Side-chain substitutions in a minibinder against a GIY-YIG domain protein

The target is a GIY-YIG domain-containing protein from Pseudomonadota.

Target sequence: MKISAAQGGFVYIMASDRNGTLYVGVTSNLPQRVAQHREELLDGFTKKYAVHLLVYFEACPDMESAIQREKALKKWRREWKLKLIEEKNPYWRDLYNDLFE

Starting binder sequence: PPLNLTYKQIRKLAALYATRLHDAEIARIGPGNADDDDRATIYGSFYDKHLDAIMADPDAAVNEADLEKIQ

Structure prediction before any mutation:
């Protein structure tokens, strides 16, 4: 299996709460991007949509692959995104601290 | 003259630009055609893009006239 650098790209889903509003994003630096979203909650911007919990993420071999995955996920029906989240995160834990383990 | 922005100013500018583009996009597709997930995705994508652009090169990404709008 050929894998690009481990920091090639990430697709992630932020949520406002269990079964809440979902935001699908892509980044080359997941800890930094999620920290930025969490800072918005403290300053009030994320409150508009309340998407502050990291409920899903996956690594891709490179940013091109991550972008393609993100585009696909953005077109998914909501029910399919919920199933994807719950397959690995059935209790909708905030996965932010897992990024540092 | 080069812009010297604090991170808080950068977030406020990103929010200003994202709000403008978000509102235009919602108007284009029709407000009744966007659910909460669509609205969050549209806004967040514009916000993240502008945040990155302003952090990388504020002089290229920021209209200096907008500085008055982010008190």

All structures and binding outcomes described here are computed predictions, and none has been measured experimentally.

The first trial makes the substitution Thr41→Gln in the binder's second helix, where threonine rests against target Lys74. Predicted binding is improved, and this variant becomes the parent, the design on which further substitutions are made. Gln41 keeps the Lys74 contact, adds packing with target Tyr23 and Val24, and hydrogen-bonds to the Val24 backbone. Its longer side chain probably lets the amide reach a target strand that threonine cannot.

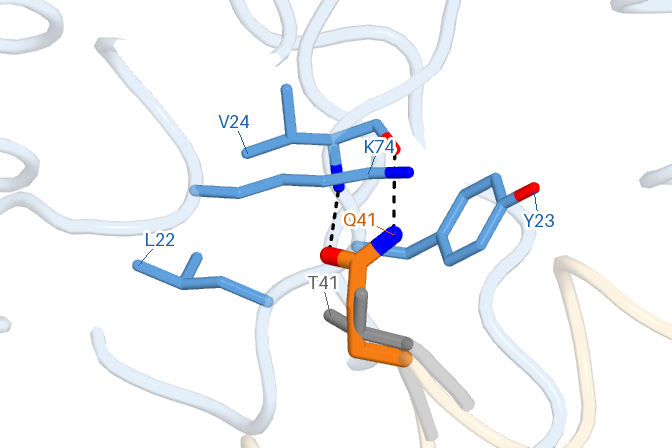
Thr41→Gln near target Leu22, Tyr23, Val24 and Lys74, with the old side chain gray, the new one orange and target residues blue. The close-ups each come from a single predicted structure, whose polar contacts are dashed; the text counts only contacts that most of the models share.

The second trial combines Asp37→Pro and Gln41→Val in helix 2. Binder Asp37 hydrogen-bonds to the backbone of target Leu22 and forms a salt bridge with target Arg78, while Gln41 holds the same strand at Val24. Predicted binding is greatly reduced, and the parent stays. The variant cannot be placed reliably on the target. Neither new side chain can hydrogen-bond to the strand, a plausible cause, although the pair does not separate their effects.

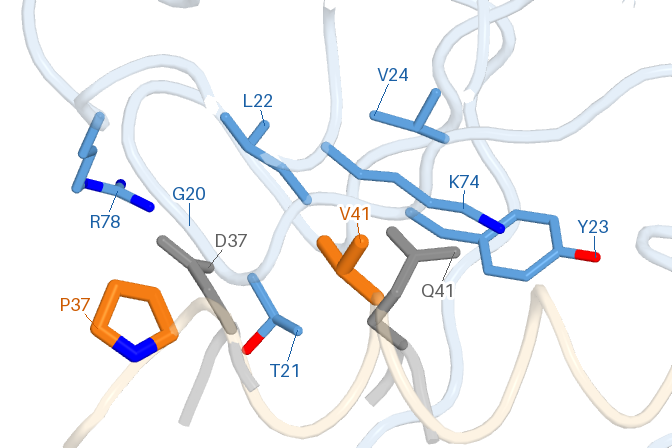
Asp37→Pro and Gln41→Val, with target Leu22, Tyr23, Val24, Lys74 and Arg78.

The third trial makes Gln41→Val alone, replacing the residue that touches target Tyr23, Val24 and Lys74. The result is a far poorer predicted binder, again with no dependable bound arrangement, so this substitution is damaging by itself. Valine is short and branched like threonine but lacks its hydroxyl, which suggests that both reach and polarity count here.

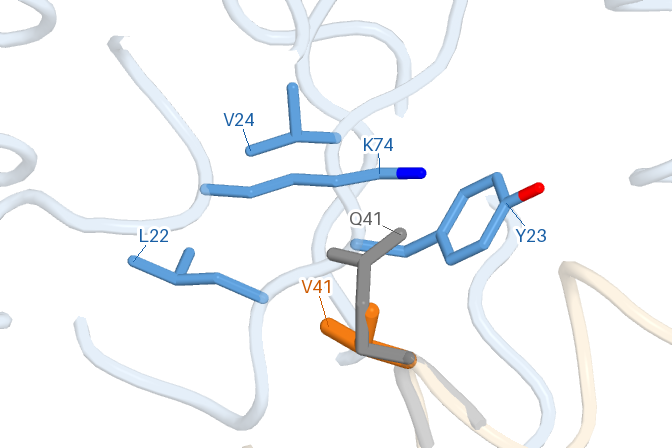
Gln41→Val laid onto the parent's pose, beside target Leu22, Tyr23, Val24 and Lys74.

The fourth trial, Arg39→Met, changes a helix 2 residue that lies against target Tyr49. Predicted binding is essentially unchanged, and the parent is kept. Methionine makes the same contact, and binder His22 gains a hydrogen bond to that tyrosine. Arginine seems to contribute through its hydrocarbon stem, which methionine can imitate, more than through its charge.

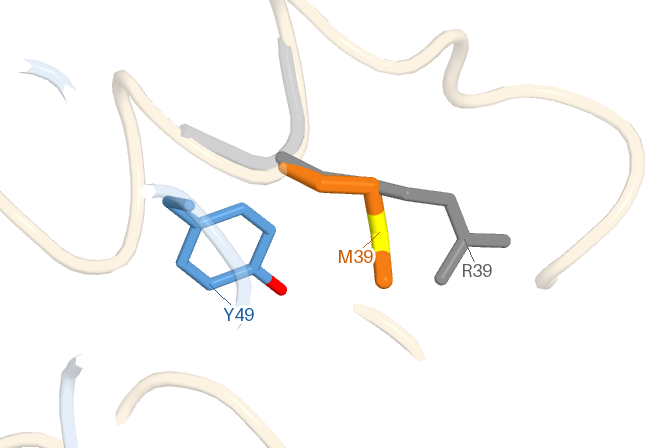
Arg39→Met beside target Tyr49.

The fifth trial pairs Tyr7→Leu in helix 1 with Ser45→Asp in helix 2. In the parent, Tyr7 hydrogen-bonds to target Glu39, and Ser45 only grazes target Tyr23 and Lys74. The pair is predicted to boost binding greatly, and both substitutions enter the parent. Leu7 has no lasting target contact, whereas Asp45 hydrogen-bonds to Tyr23 and forms a salt bridge with Lys74, despite the like charge of target Glu70 nearby. Binder Arg11 and Tyr43 also gain contacts with target Gln36 and Glu40, respectively. The aspartate offers an attractive explanation, but neither substitution is tested alone.

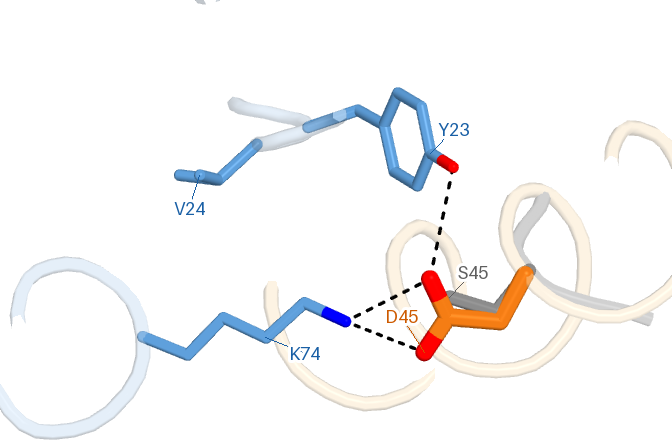
Ser45→Asp with target Tyr23, Val24 and Lys74.

The sixth trial makes Ala15→Met and Thr19→Asp in helix 1. Ala15 sits against target Phe45, which Thr19 touches lightly. Predicted binding is sharply reduced. Met15 contacts target Glu40 as well as Phe45, Asp19 finds no steady partner, and binder Arg11 loses its packing with target Gln36. Crowding by methionine or an unpaired charge near the aromatic ring could be responsible.

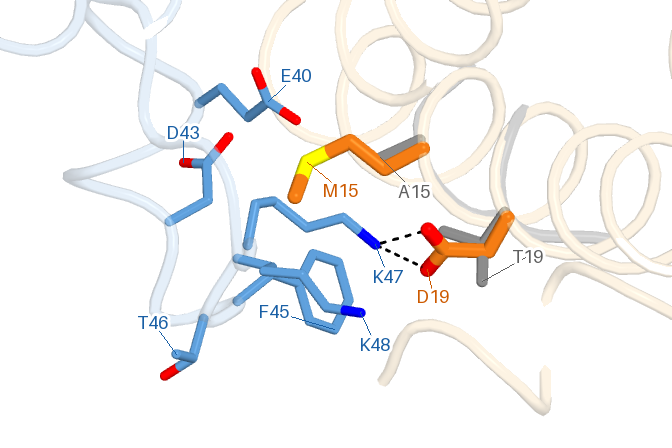
Ala15→Met and Thr19→Asp near target Glu40, Asp43, Phe45 and Lys48.

The seventh trial, Ala40→Ile, enlarges a helix 2 residue that meets target Tyr49. It is predicted to diminish binding greatly. Isoleucine instead touches target Thr21, Thr46 and Val51, while binder His22 loses its packing with Tyr49. The branched side chain probably takes up too much room for the surfaces to settle as before, so a residue can gain neighbours while the overall fit suffers.

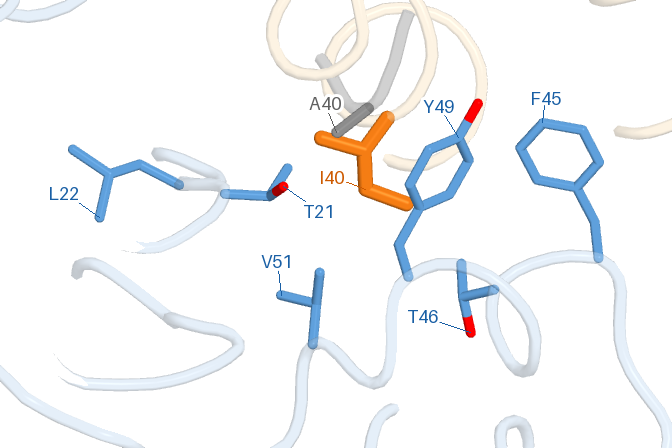
Ala40→Ile among target Thr21, Thr46, Tyr49 and Val51.

The eighth trial joins Leu16→Val in helix 1 to Arg39→Leu in helix 2. Leu16 brushes target Phe45, and Arg39 leans on target Tyr49. The variant is a much poorer predicted binder. Both local contacts survive, but binder Arg11 loses its salt bridge to target Asp43, and binder Tyr47 loses a hydrogen bond to the target's Gln36 backbone and packing with its His37. The cost appears to be indirect and cannot be assigned to either substitution.

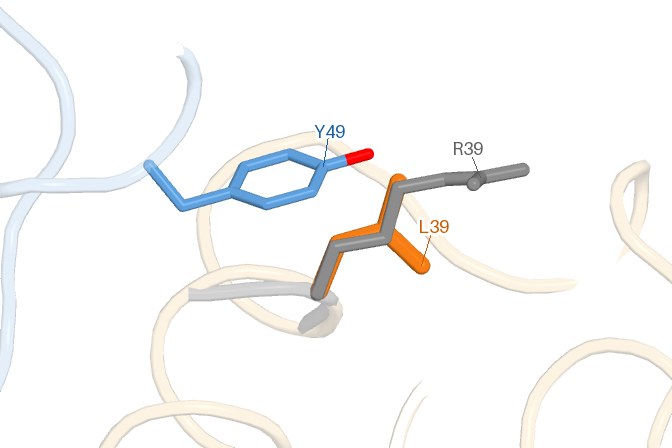
Arg39→Leu beside target Tyr49.

The ninth trial makes Leu16→Ala, shortening the side chain at the edge of target Phe45. Predicted binding is reduced. Ala16 has no consistent contact with the target, and binder Tyr43 picks up one with target Thr46. Losing so faint a touch is an incomplete explanation, and leucine may also help support the binder's own fold.

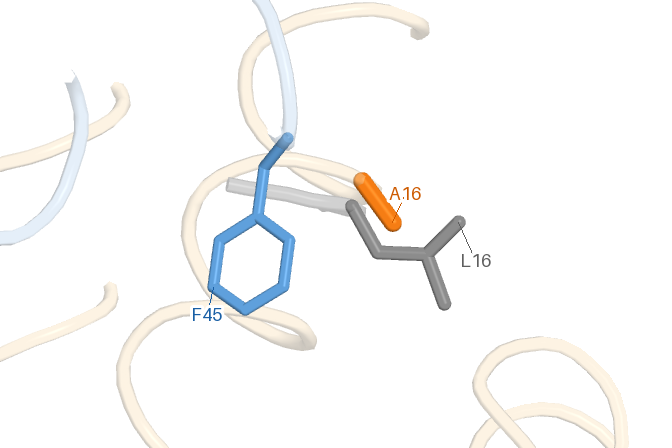
Leu16→Ala near target Phe45.

The tenth trial combines Asp37→Pro with Asp52→Asn, both in helix 2. Asp37 engages target Leu22 and Arg78, and Asp52 forms a salt bridge with target Arg33. Together they are predicted to diminish binding severely. Neither new residue keeps hold of the target, and the binder shifts, losing contacts made by its Arg11 and Ala15. Removing salt bridges at widely separated points probably frees the helix to move, though the share of each substitution is unknown.

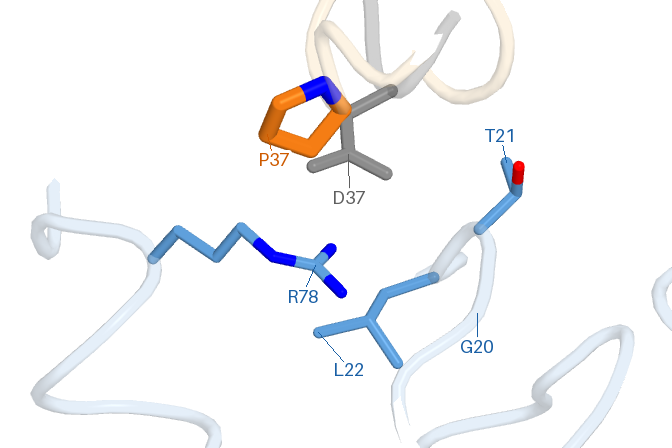
Asp37→Pro with target Gly20, Thr21, Leu22 and Arg78.

The eleventh trial is Asp48→Ser in helix 2. The aspartate hydrogen-bonds to target Tyr12, Tyr23 and His37, packs against Tyr23 and target Arg33, and forms a salt bridge with that arginine. The variant is a poorer predicted binder. Serine only skims Tyr23 and Arg33, and binder Arg11, His22 and Tyr47 also lose contacts. The small side chain seems to leave the site underfilled, giving up the aspartate's interactions with nothing in their place.

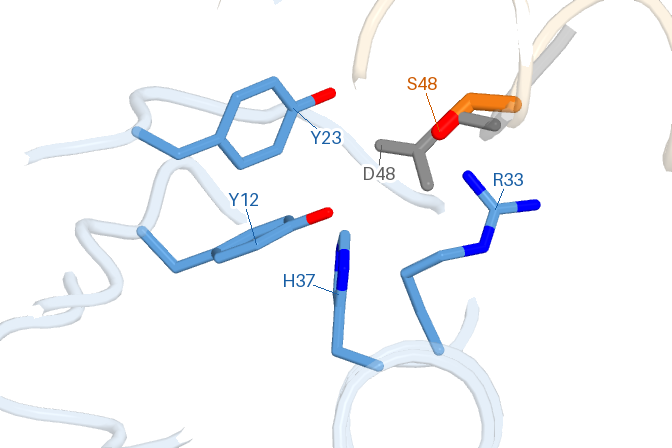
Asp48→Ser among target Tyr12, Tyr23, Arg33 and His37.

The twelfth trial, Asp23→Leu, alters a helix 1 residue with no regular target contact. Predicted binding is reduced. Leucine makes no such contact either, so local interactions do not explain the result. Helix 1 may sit differently, since binder Ala15 trades target Phe45 for Leu42, binder His22 trades target Tyr49 for Phe45, and the salt bridge from binder Arg11 to target Asp43 disappears.

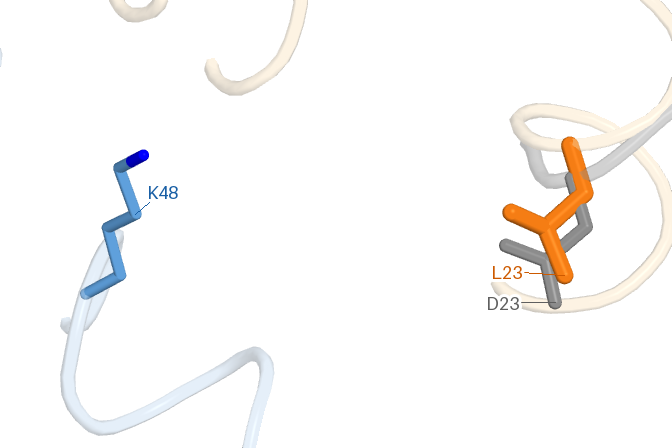
Asp23→Leu shown with target Lys48.

The thirteenth trial makes Leu51→Phe in helix 2, where leucine nestles against target Arg33 and Gln36. The substitution is predicted to diminish binding. Phenylalanine retains only the Gln36 contact, and binder Arg11 and Ala15 lose packing of their own. The rigid ring presumably follows the surface of this target helix less well than leucine does.

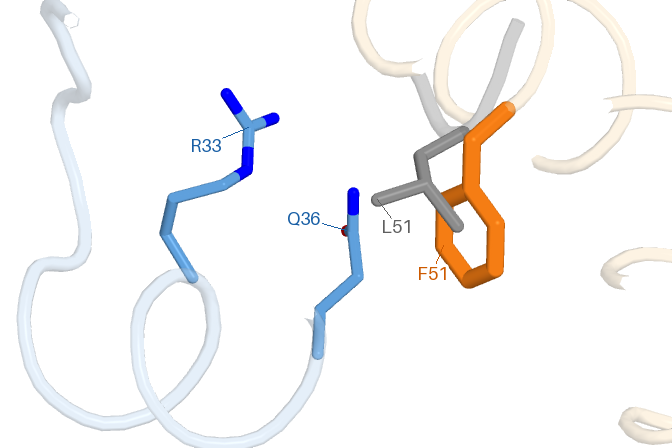
Leu51→Phe beside target Arg33 and Gln36.

The fourteenth trial, His22→Gln, replaces a helix 1 ring that rests on target Tyr49. It yields a poorer predicted binder. Glutamine keeps the packing and even adds a hydrogen bond to the tyrosine, so the contacts do not account for the loss. One possibility is that a ring suits this aromatic neighbour better than a flexible amide.

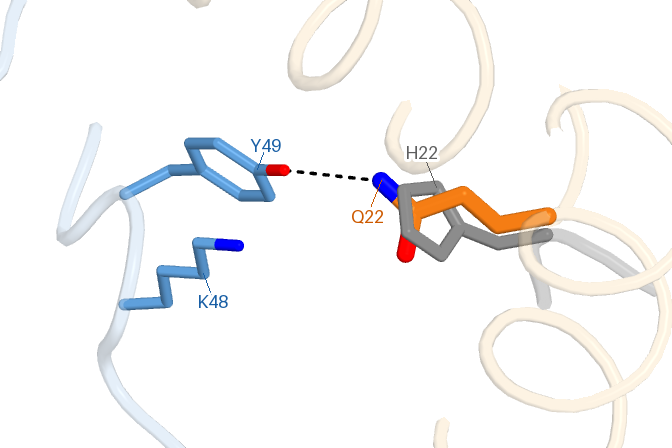
His22→Gln near target Lys48 and Tyr49.

The fifteenth trial brings together Tyr43→His and Leu51→Ser in helix 2. Tyr43 hydrogen-bonds to target Glu40 and lies against both it and target Tyr49, while Leu51 covers target Arg33 and Gln36. Predicted binding is reduced. His43 keeps the Glu40 interactions but exchanges Tyr49 for target Phe45, Ser51 hydrogen-bonds to Gln36, and binder Arg11 loses its salt bridge. Hydrogen bonding may not repay the lost bulk, although the two effects are not separated.

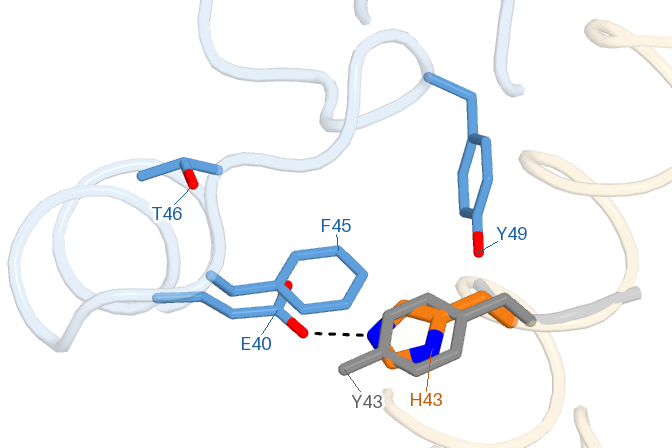
Tyr43→His with target Glu40, Phe45, Thr46 and Tyr49.

The sixteenth trial couples Leu16→Lys with Tyr43→Phe. Leu16 is in marginal contact with target Phe45, and Tyr43 spans target Glu40 and Tyr49. The pair is predicted to diminish binding. Lys16 has no stable partner, Phe43 lies against target Thr46 instead, and the salt bridge of binder Arg11 is again lost. Either the missing hydroxyl, which ends the hydrogen bond to Glu40, or the loss of leucine could explain this, as Leu16→Ala alone is also unfavorable.

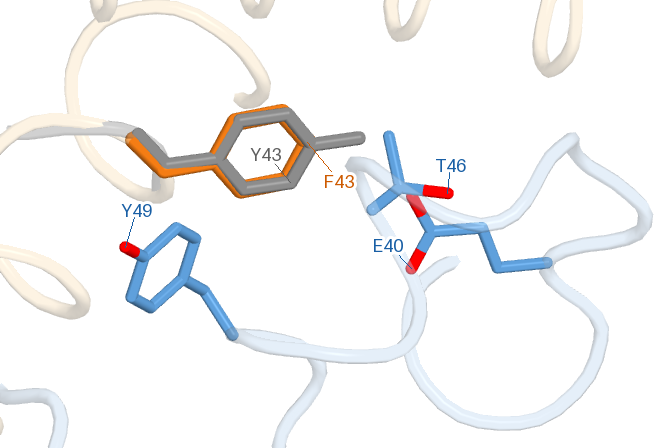
Tyr43→Phe with target Glu40, Thr46 and Tyr49.

The seventeenth trial makes Arg11→Lys in helix 1 and Asp37→Leu in helix 2. Arg11 runs along target Gln36 and Glu39 and pairs with target Asp43, while Asp37 holds target Leu22 and Arg78. Predicted binding is greatly reduced, and the modelled complex is too uncertain to show new contacts. Lysine preserves a charge whereas leucine removes one, so suspicion falls on position 37, though it is never changed alone.

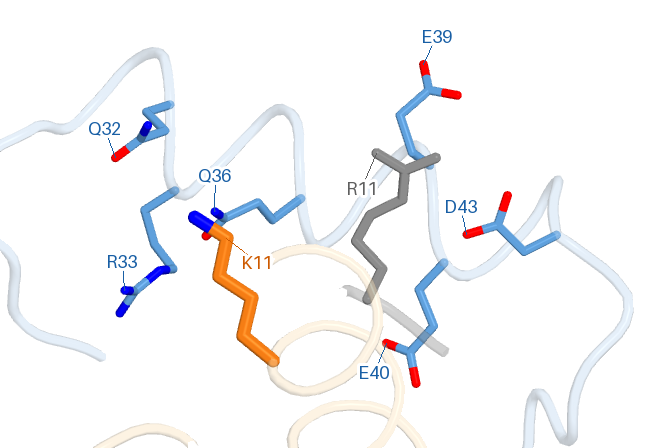
Arg11→Lys laid onto the parent's pose, near target Gln36, Glu39, Glu40 and Asp43.

The eighteenth trial, Asp48→Phe, replaces the helix 2 carboxylate that links target Tyr12, Tyr23, Arg33 and His37. The variant is a better predicted binder and becomes the parent. Phe48 packs against target Arg33, Gln36 and His37. The aspartate's polar bonds are gone, as are hydrogen bonds from binder Gly44 to target Tyr23 and from binder Tyr47 to target Gln36. Broad contact by the ring, perhaps with a lower cost of shedding water, apparently outweighs these losses. Serine at this position offers no comparable surface.

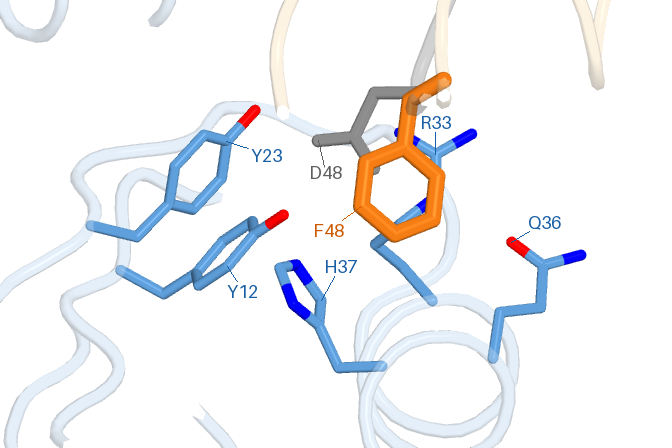
Asp48→Phe among target Tyr12, Tyr23, Arg33, Gln36 and His37.

The best design of the series carries Tyr7→Leu, Thr41→Gln, Ser45→Asp and Asp48→Phe. It is a far better predicted binder than the starting design, and its interface is modelled with confidence.

Final binder sequence: PPLNLTLKQIRKLAALYATRLHDAEIARIGPGNADDDDRAQIYGDFYFKHLDAIMADPDAAVNEADLEKIQ

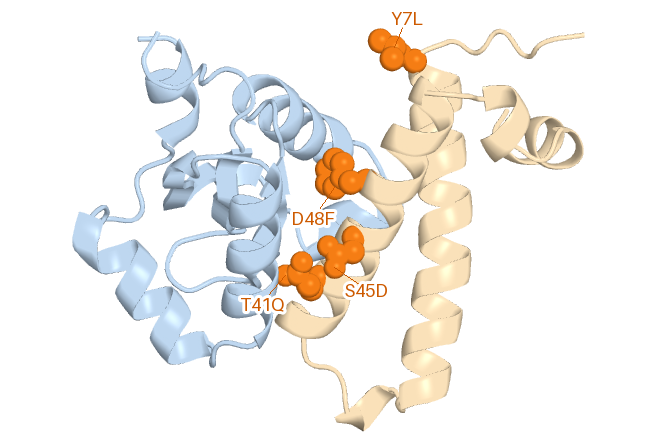
The whole final complex, with the target pale blue, the binder pale orange and the side chains that differ from the start as orange spheres.

Against this target, the predictions favor an interface carried by the binder's second helix. One part is polar: Asp37 meets the target's Leu22 backbone and Arg78, Gln41 reaches the target's Val24 backbone, and Asp45 engages target Tyr23 and Lys74. The case for a long polar side chain at position 41 is direct, whereas support for these two aspartates comes from paired substitutions. Further along, the favored arrangement sets aromatic Phe48 and aliphatic Leu51 against the target helix bearing Arg33, Gln36 and His37, with binder Asp52 pairing with that arginine.

Around target Phe45 and Tyr49, the predictions prefer a binder with a small Ala40 and accept either arginine or methionine at position 39. The best design also retains Tyr43 there, Tyr47 against target Glu40, and Arg11, now paired with target Glu39. The changes to avoid are valine at binder position 41, isoleucine at 40, serine at 48, phenylalanine at 51 and probably any loss of the carboxylate at 37. The predictions also favor keeping binder Leu16, His22 and Asp23, whose value is greater than their direct contacts suggest.